Q: Which surface of the target does the binder cover? The target is phosphohistidine phosphatase SixA from the TACK group, paired with an 89-residue minibinder.

Target: MRRLYIMQHGKAYPKEVDPDRKLTEEGIRETQAIARFLASKHVKISKIFHSGKTRARMTAEIIGEILNVKDIYEAEGLSPLDDPNIWARKVGEFDEDIMLVGHLPHLSKLVTVLLNVDREAVKIRYSGILCLLDEDGRWIIEWYVTPDLI

Starting binder: MKRIEIFHEKLGDDKVKITLVDPSGNKEELIVKMDSESQQEFMSEAEKAAIAVGDDDPENALNRLGAELMELFPKHAQSIKEAFDSYLN

A: It covers a loop-rich surface, with target L81, L104 and Y126 among charged residues such as target R21, D82 and K109. All structures and binding effects here are computed, not measured. Each round modifies the parent sequence, the best design so far, and residues are the binder's unless marked as the target's.

Q: What does E59->K/R64->Y do?

A: The modelled interaction gets weaker. Y64 trades a salt bridge with target E120 for packing against target L104 and P105. K59 loses the bridge to target R21 and may repel it, though either change could be responsible.

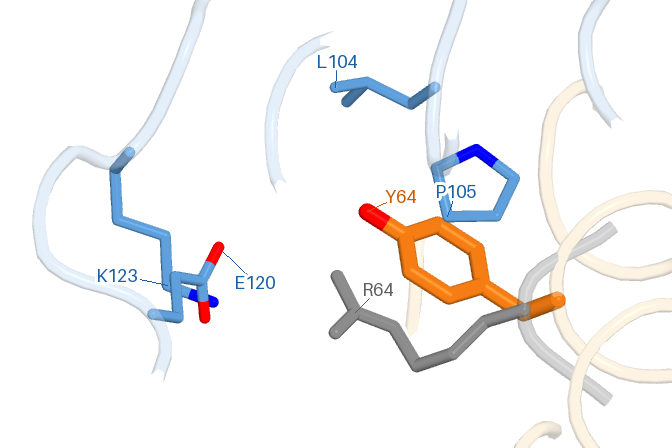
R64->Y near target L104, P105, E120 and K123, with the old side chain gray, the new orange and target residues blue. Dashes in these pictures mark polar contacts in a single prediction; a bond that most other predictions lack is treated as absent in the text.

Q: And N63->E/M70->R?

A: The predicted interaction is much weaker, with no reliable placement of the binder. M70 rests against target L81 and N63 grazes the same nonpolar patch, which plausibly disfavors charges.

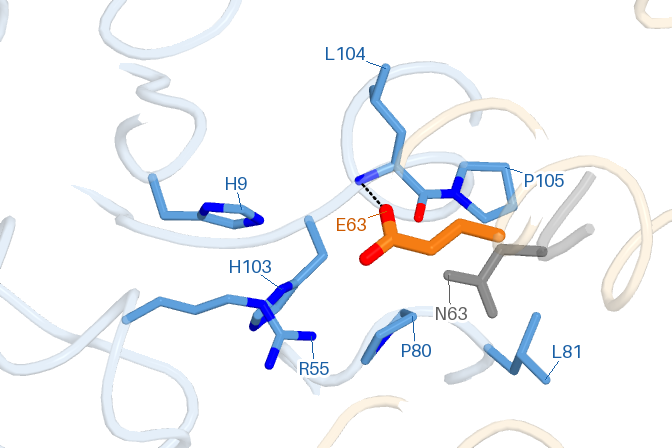
N63->E near target P80, L81, L104 and P105.

Q: How about E47->R/K75->E?

A: This strengthens the modelled interaction and becomes the parent sequence. E47 has no stable partner, whereas R47 packs and forms a salt bridge with target E16. N60 also gains a hydrogen bond to target Y126. Position 75 makes no lasting contact either way, but its effect is not isolated.

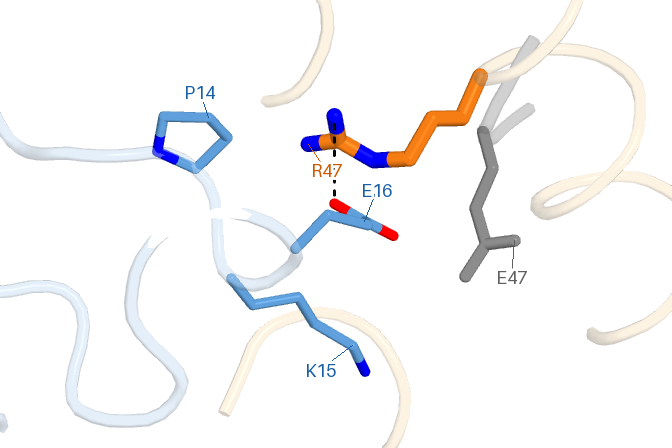
E47->R near target P14, K15 and E16, with the old binder overlaid on the new pose.

Q: What comes of M1->S/R47->E?

A: The modelled interaction gets much stronger, and both changes carry forward. S1, like M1, has no steady contact. E47 gives up the salt bridge but packs against target P14 and hydrogen-bonds to the backbone of target K15 and E16. Backbone NH groups suit a carboxylate, perhaps outweighing the nearby like charge. S44 and K48 also engage target E16, and E59 bridges to target R55. Yet the starting binder has E47 without these bonds, so glutamate alone cannot explain the gain.

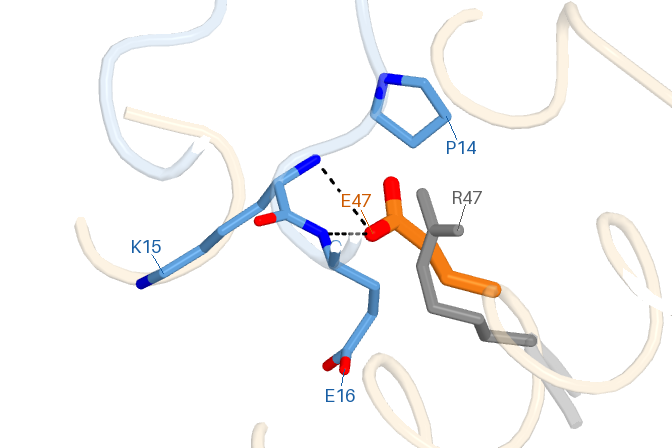
R47->E beside target P14, K15 and E16.

Q: What about N60->K/G66->P?

A: Predicted binding weakens sharply, leaving no dependable pose. Lysine replaces an amide that hydrogen-bonds to target Q8 and Y126, while proline may distort helix 2 near target L81.

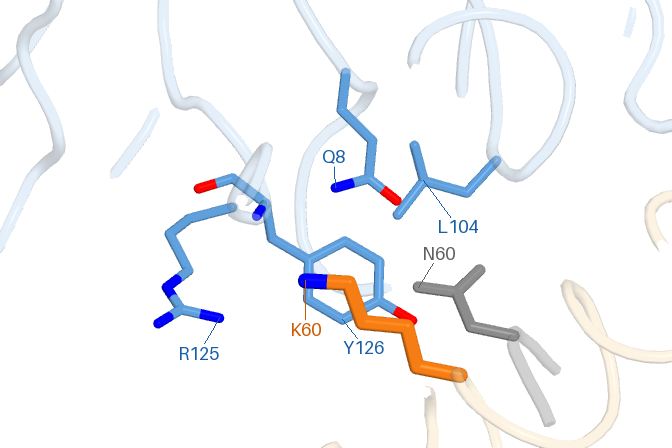
N60->K near target Q8, L104 and Y126, with the variant overlaid on the earlier pose.

Q: How does E47->R/E59->F fare?

A: The modelled interaction is much weaker. R47 exchanges the backbone bonds for a salt bridge with target E16. F59 lies against target P14 and R21 but cannot replace glutamate's charge pairing with target R21 and R55.

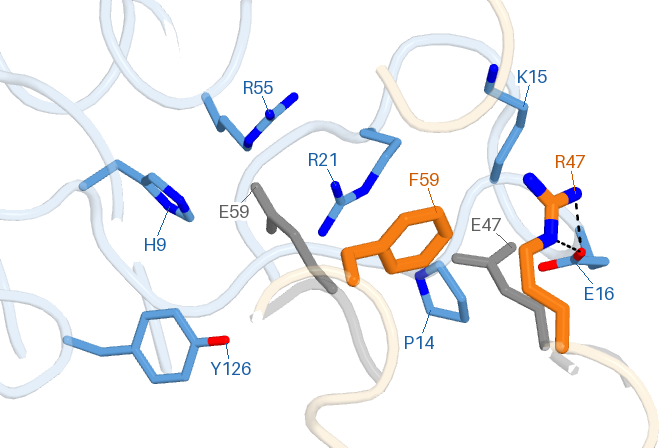
E47->R/E59->F among target P14, E16, R21 and R55.

Q: And the round with E45->D/S79->R?

A: It greatly weakens the modelled interaction, although neither position holds a target contact before or after. S44 and E47 lose hydrogen bonds to target K15 and E16 between them, suggesting an indirect effect, perhaps because aspartate supports helix 1 less well.

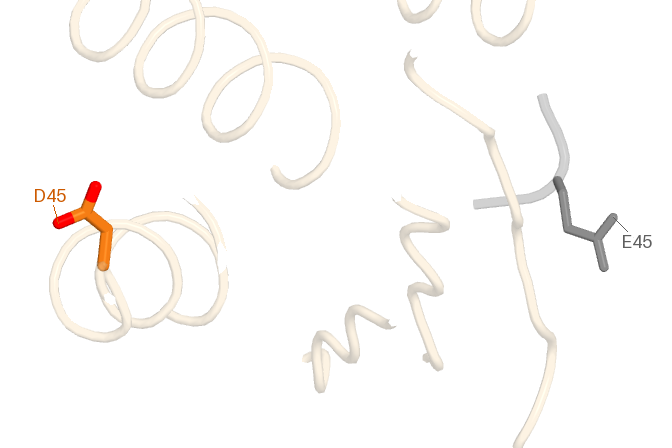
E45->D, with the old binder overlaid on the new pose and no target residue close enough to draw.

Q: What happens with E47->R/R64->E?

A: Predicted binding becomes far weaker. Position 64 only brushes target P105 in either form. R47 pairs with target E16, but the backbone bonds vanish, as do the S44 and K48 contacts there. This parent sequence seems to prefer glutamate at 47.

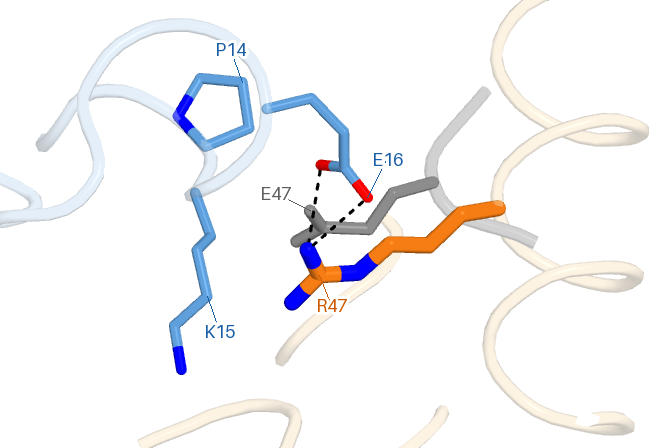
E47->R beside target P14, K15 and E16.

Q: And E71->Y/K81->F?

A: The modelled interaction weakens greatly, and the pose is uncertain. E71 only skims target K109, but K81 forms a salt bridge with target D82 that phenylalanine cannot, a possible cause.

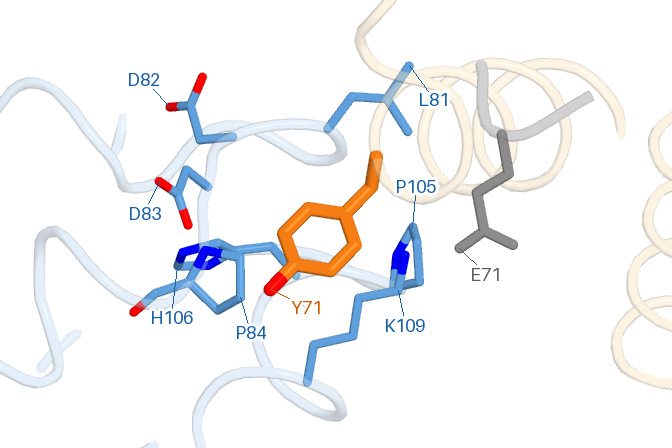
E71->Y near target L81, D82 and K109, with the variant overlaid on the earlier pose.

Q: What does E59->I/E71->A give?

A: A much weaker modelled interaction, with no trustworthy pose. Both changes remove acids. Losing E59's bridges to target R21 and R55 probably matters more than losing E71's marginal contact.

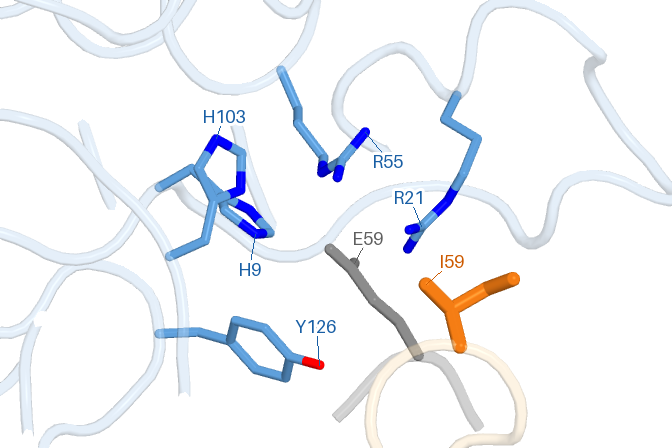
E59->I near target H9, R21 and R55.

Q: How about D57->K/N63->V?

A: Computed binding is far weaker, and the binder cannot be placed reliably. D57 hydrogen-bonds to target Y126 and N63 sits against target P80; long, positive lysine and branched valine may fit these spots poorly.

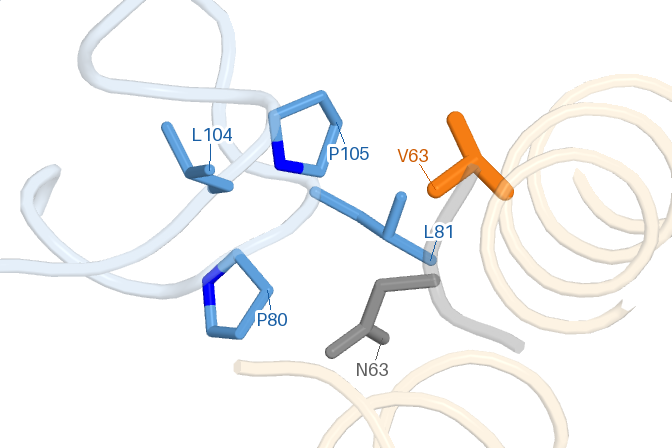
N63->V near target P80, L81, L104 and P105.

Q: And E59->D/S86->K?

A: The modelled interaction weakens. D59 hydrogen-bonds to target Y126 instead of bridging target R21 and R55, suggesting that reach matters as well as charge. K86 loses a faint touch on target K15, and the S44 and E47 hydrogen bonds disappear.

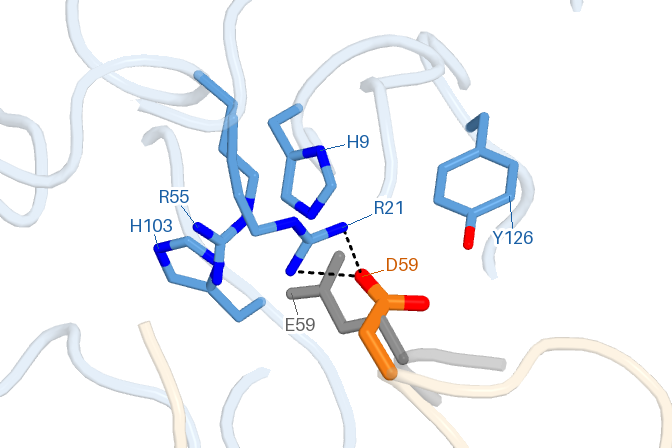
E59->D near target R21, R55 and Y126.

Q: What follows from S44->A/E47->Y?

A: Weaker predicted binding. A44 lacks the hydroxyl that bonds to target E16. Y47 packs along the same loop and keeps the hydrogen bond to target K15's backbone, but not to target E16's. Either loss could contribute.

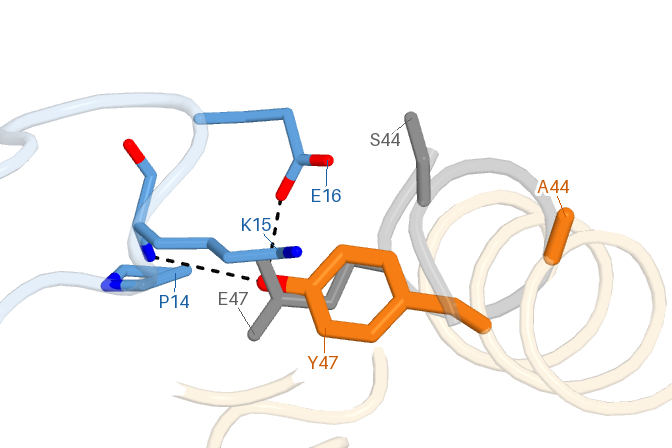
S44->A/E47->Y beside target P14, K15 and E16.

Q: What about E47->N/Y87->F?

A: The modelled interaction gets much weaker. The shorter, neutral N47 loses hold of the target loop. F87 retains its backbone bond to target K15 but has no hydroxyl to offer target E16.

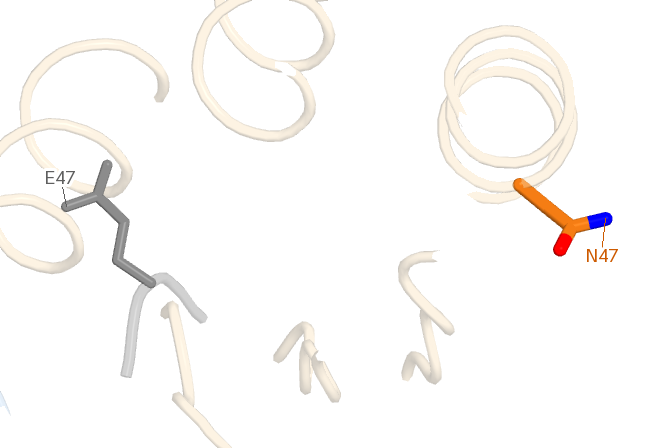
E47->N, with the old binder overlaid on the new pose and no target residue within drawing range.

Q: How does N60->G/K81->R turn out?

A: Predicted binding is much weaker. R81 preserves the packing against target L81 and the bridge to target D82. G60 abandons target Q8, L104 and Y126, making it the likelier cause.

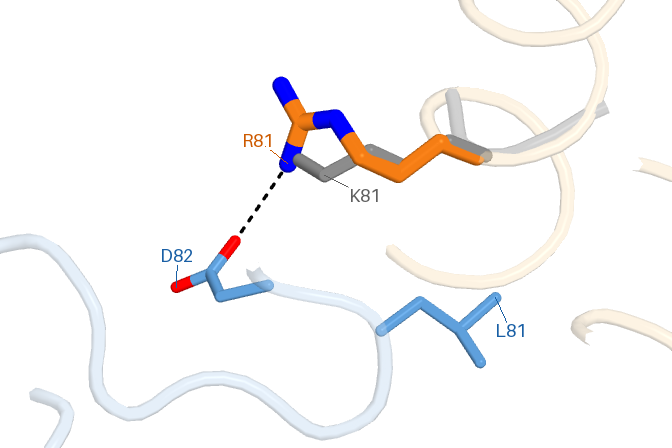
K81->R beside target L81 and D82.

Q: And N60->F/L88->P?

A: This round leaves the modelled interaction far weaker. F60 still meets target L104, but its ring cannot replace the hydrogen bonds to target Q8 and Y126. P88 loses the backbone bond to target R21 and may bend helix 3.

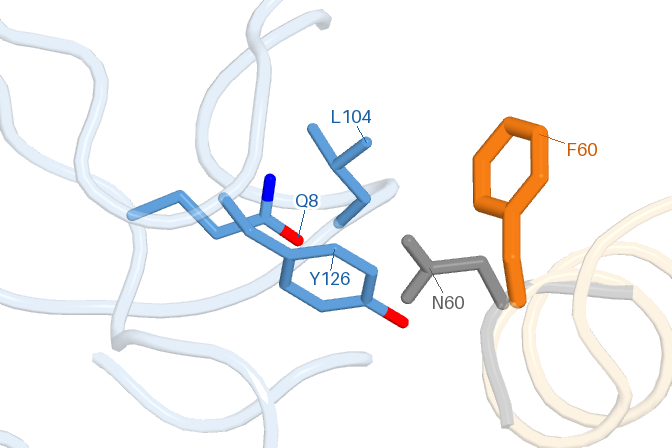
N60->F near target Q8, L104 and Y126.

Q: What does D56->E/P58->M do?

A: The modelled interaction gets stronger, giving a new parent sequence. D56 scarcely reaches target A12, whereas the longer E56 forms a salt bridge with target K11 and a backbone hydrogen bond to target Y126, despite the like charge of target E26 nearby. M58 loses proline's packing against target P14. E47 takes over the bridge to target R21 from E59 and releases target E16's backbone. The new pairings may explain the gain, but neither change is tested alone.

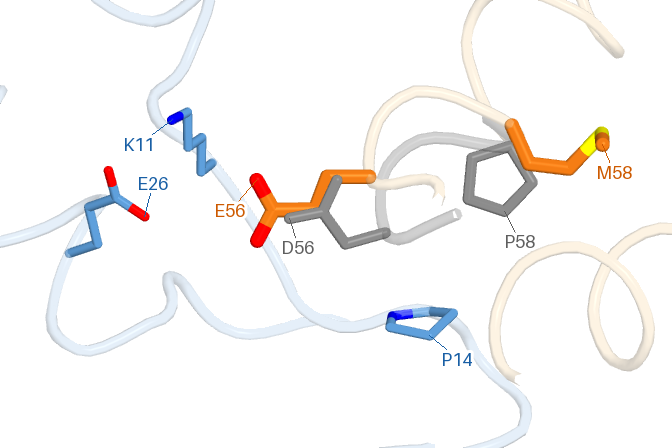
D56->E/P58->M near target K11, P14 and E26.

Q: How about E56->M/D85->W?

A: Modelled binding weakens sharply, with no convincing pose. Methionine cannot form the bridge to target K11, and tryptophan may crowd a spot where D85 just grazes target K53 and L81.

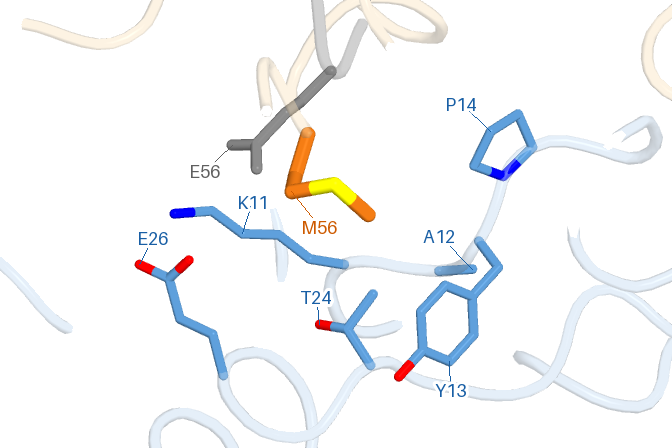
E56->M near target K11, A12 and E26.

Q: And I51->Y/E59->A?

A: The modelled interaction is much weaker. I51 nestles against target P14, E16 and V17, while the bulkier Y51 finds no stable contact. A59 forfeits the bridge to target R55, and S44 and E47 also lose contacts.

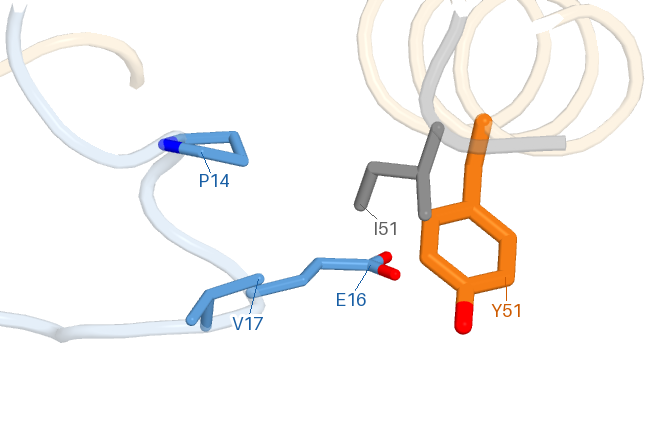
I51->Y near target P14, E16 and V17.

Q: Which design is best overall?

A: The one carrying M1->S/D56->E/P58->M/K75->E, with position 47 back at glutamate. Its modelled interaction is much stronger than the starting binder's, and its interface is confidently predicted.

Final binder: SKRIEIFHEKLGDDKVKITLVDPSGNKEELIVKMDSESQQEFMSEAEKAAIAVGDEDMENALNRLGAELMELFPEHAQSIKEAFDSYLN

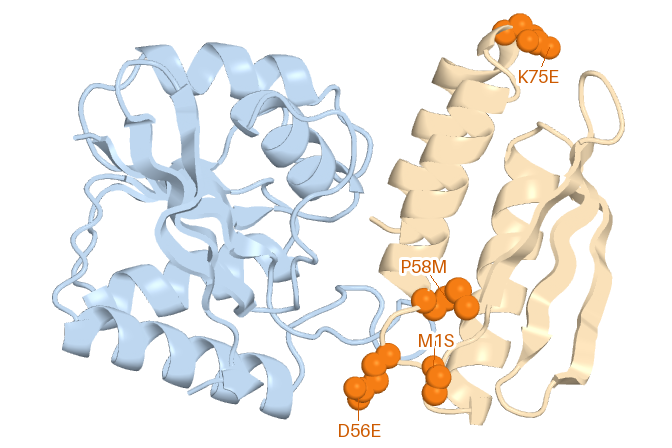
The final complex, with the target pale blue, the binder pale orange and side chains that differ from the start as orange spheres.

Q: What does this target want from a binder?

A: Because changes come in pairs, individual preferences are inferences. Along the target loop from P14 to V17, the predictions favor glutamate at 47 for backbone bonding and pairing with target R21, hydroxyls at 44 and 87, and a compact hydrophobe at 51. They favor glutamate's reach and charge at 56 and 59, facing target K11 and R55, with hydrogen bonds from D57 to target Y126 and from N60 to target Q8 and Y126. M70 and F84 cover target L81, while a positive side chain at 81 pairs with target D82.

The predictions disfavor shortening or removing the acid at 59, replacing the amide at 60, or substituting E47 once it grips the loop. New charges at 63 and 70 and new helical prolines also look risky, and even positions with no target contact cannot be assumed free to change.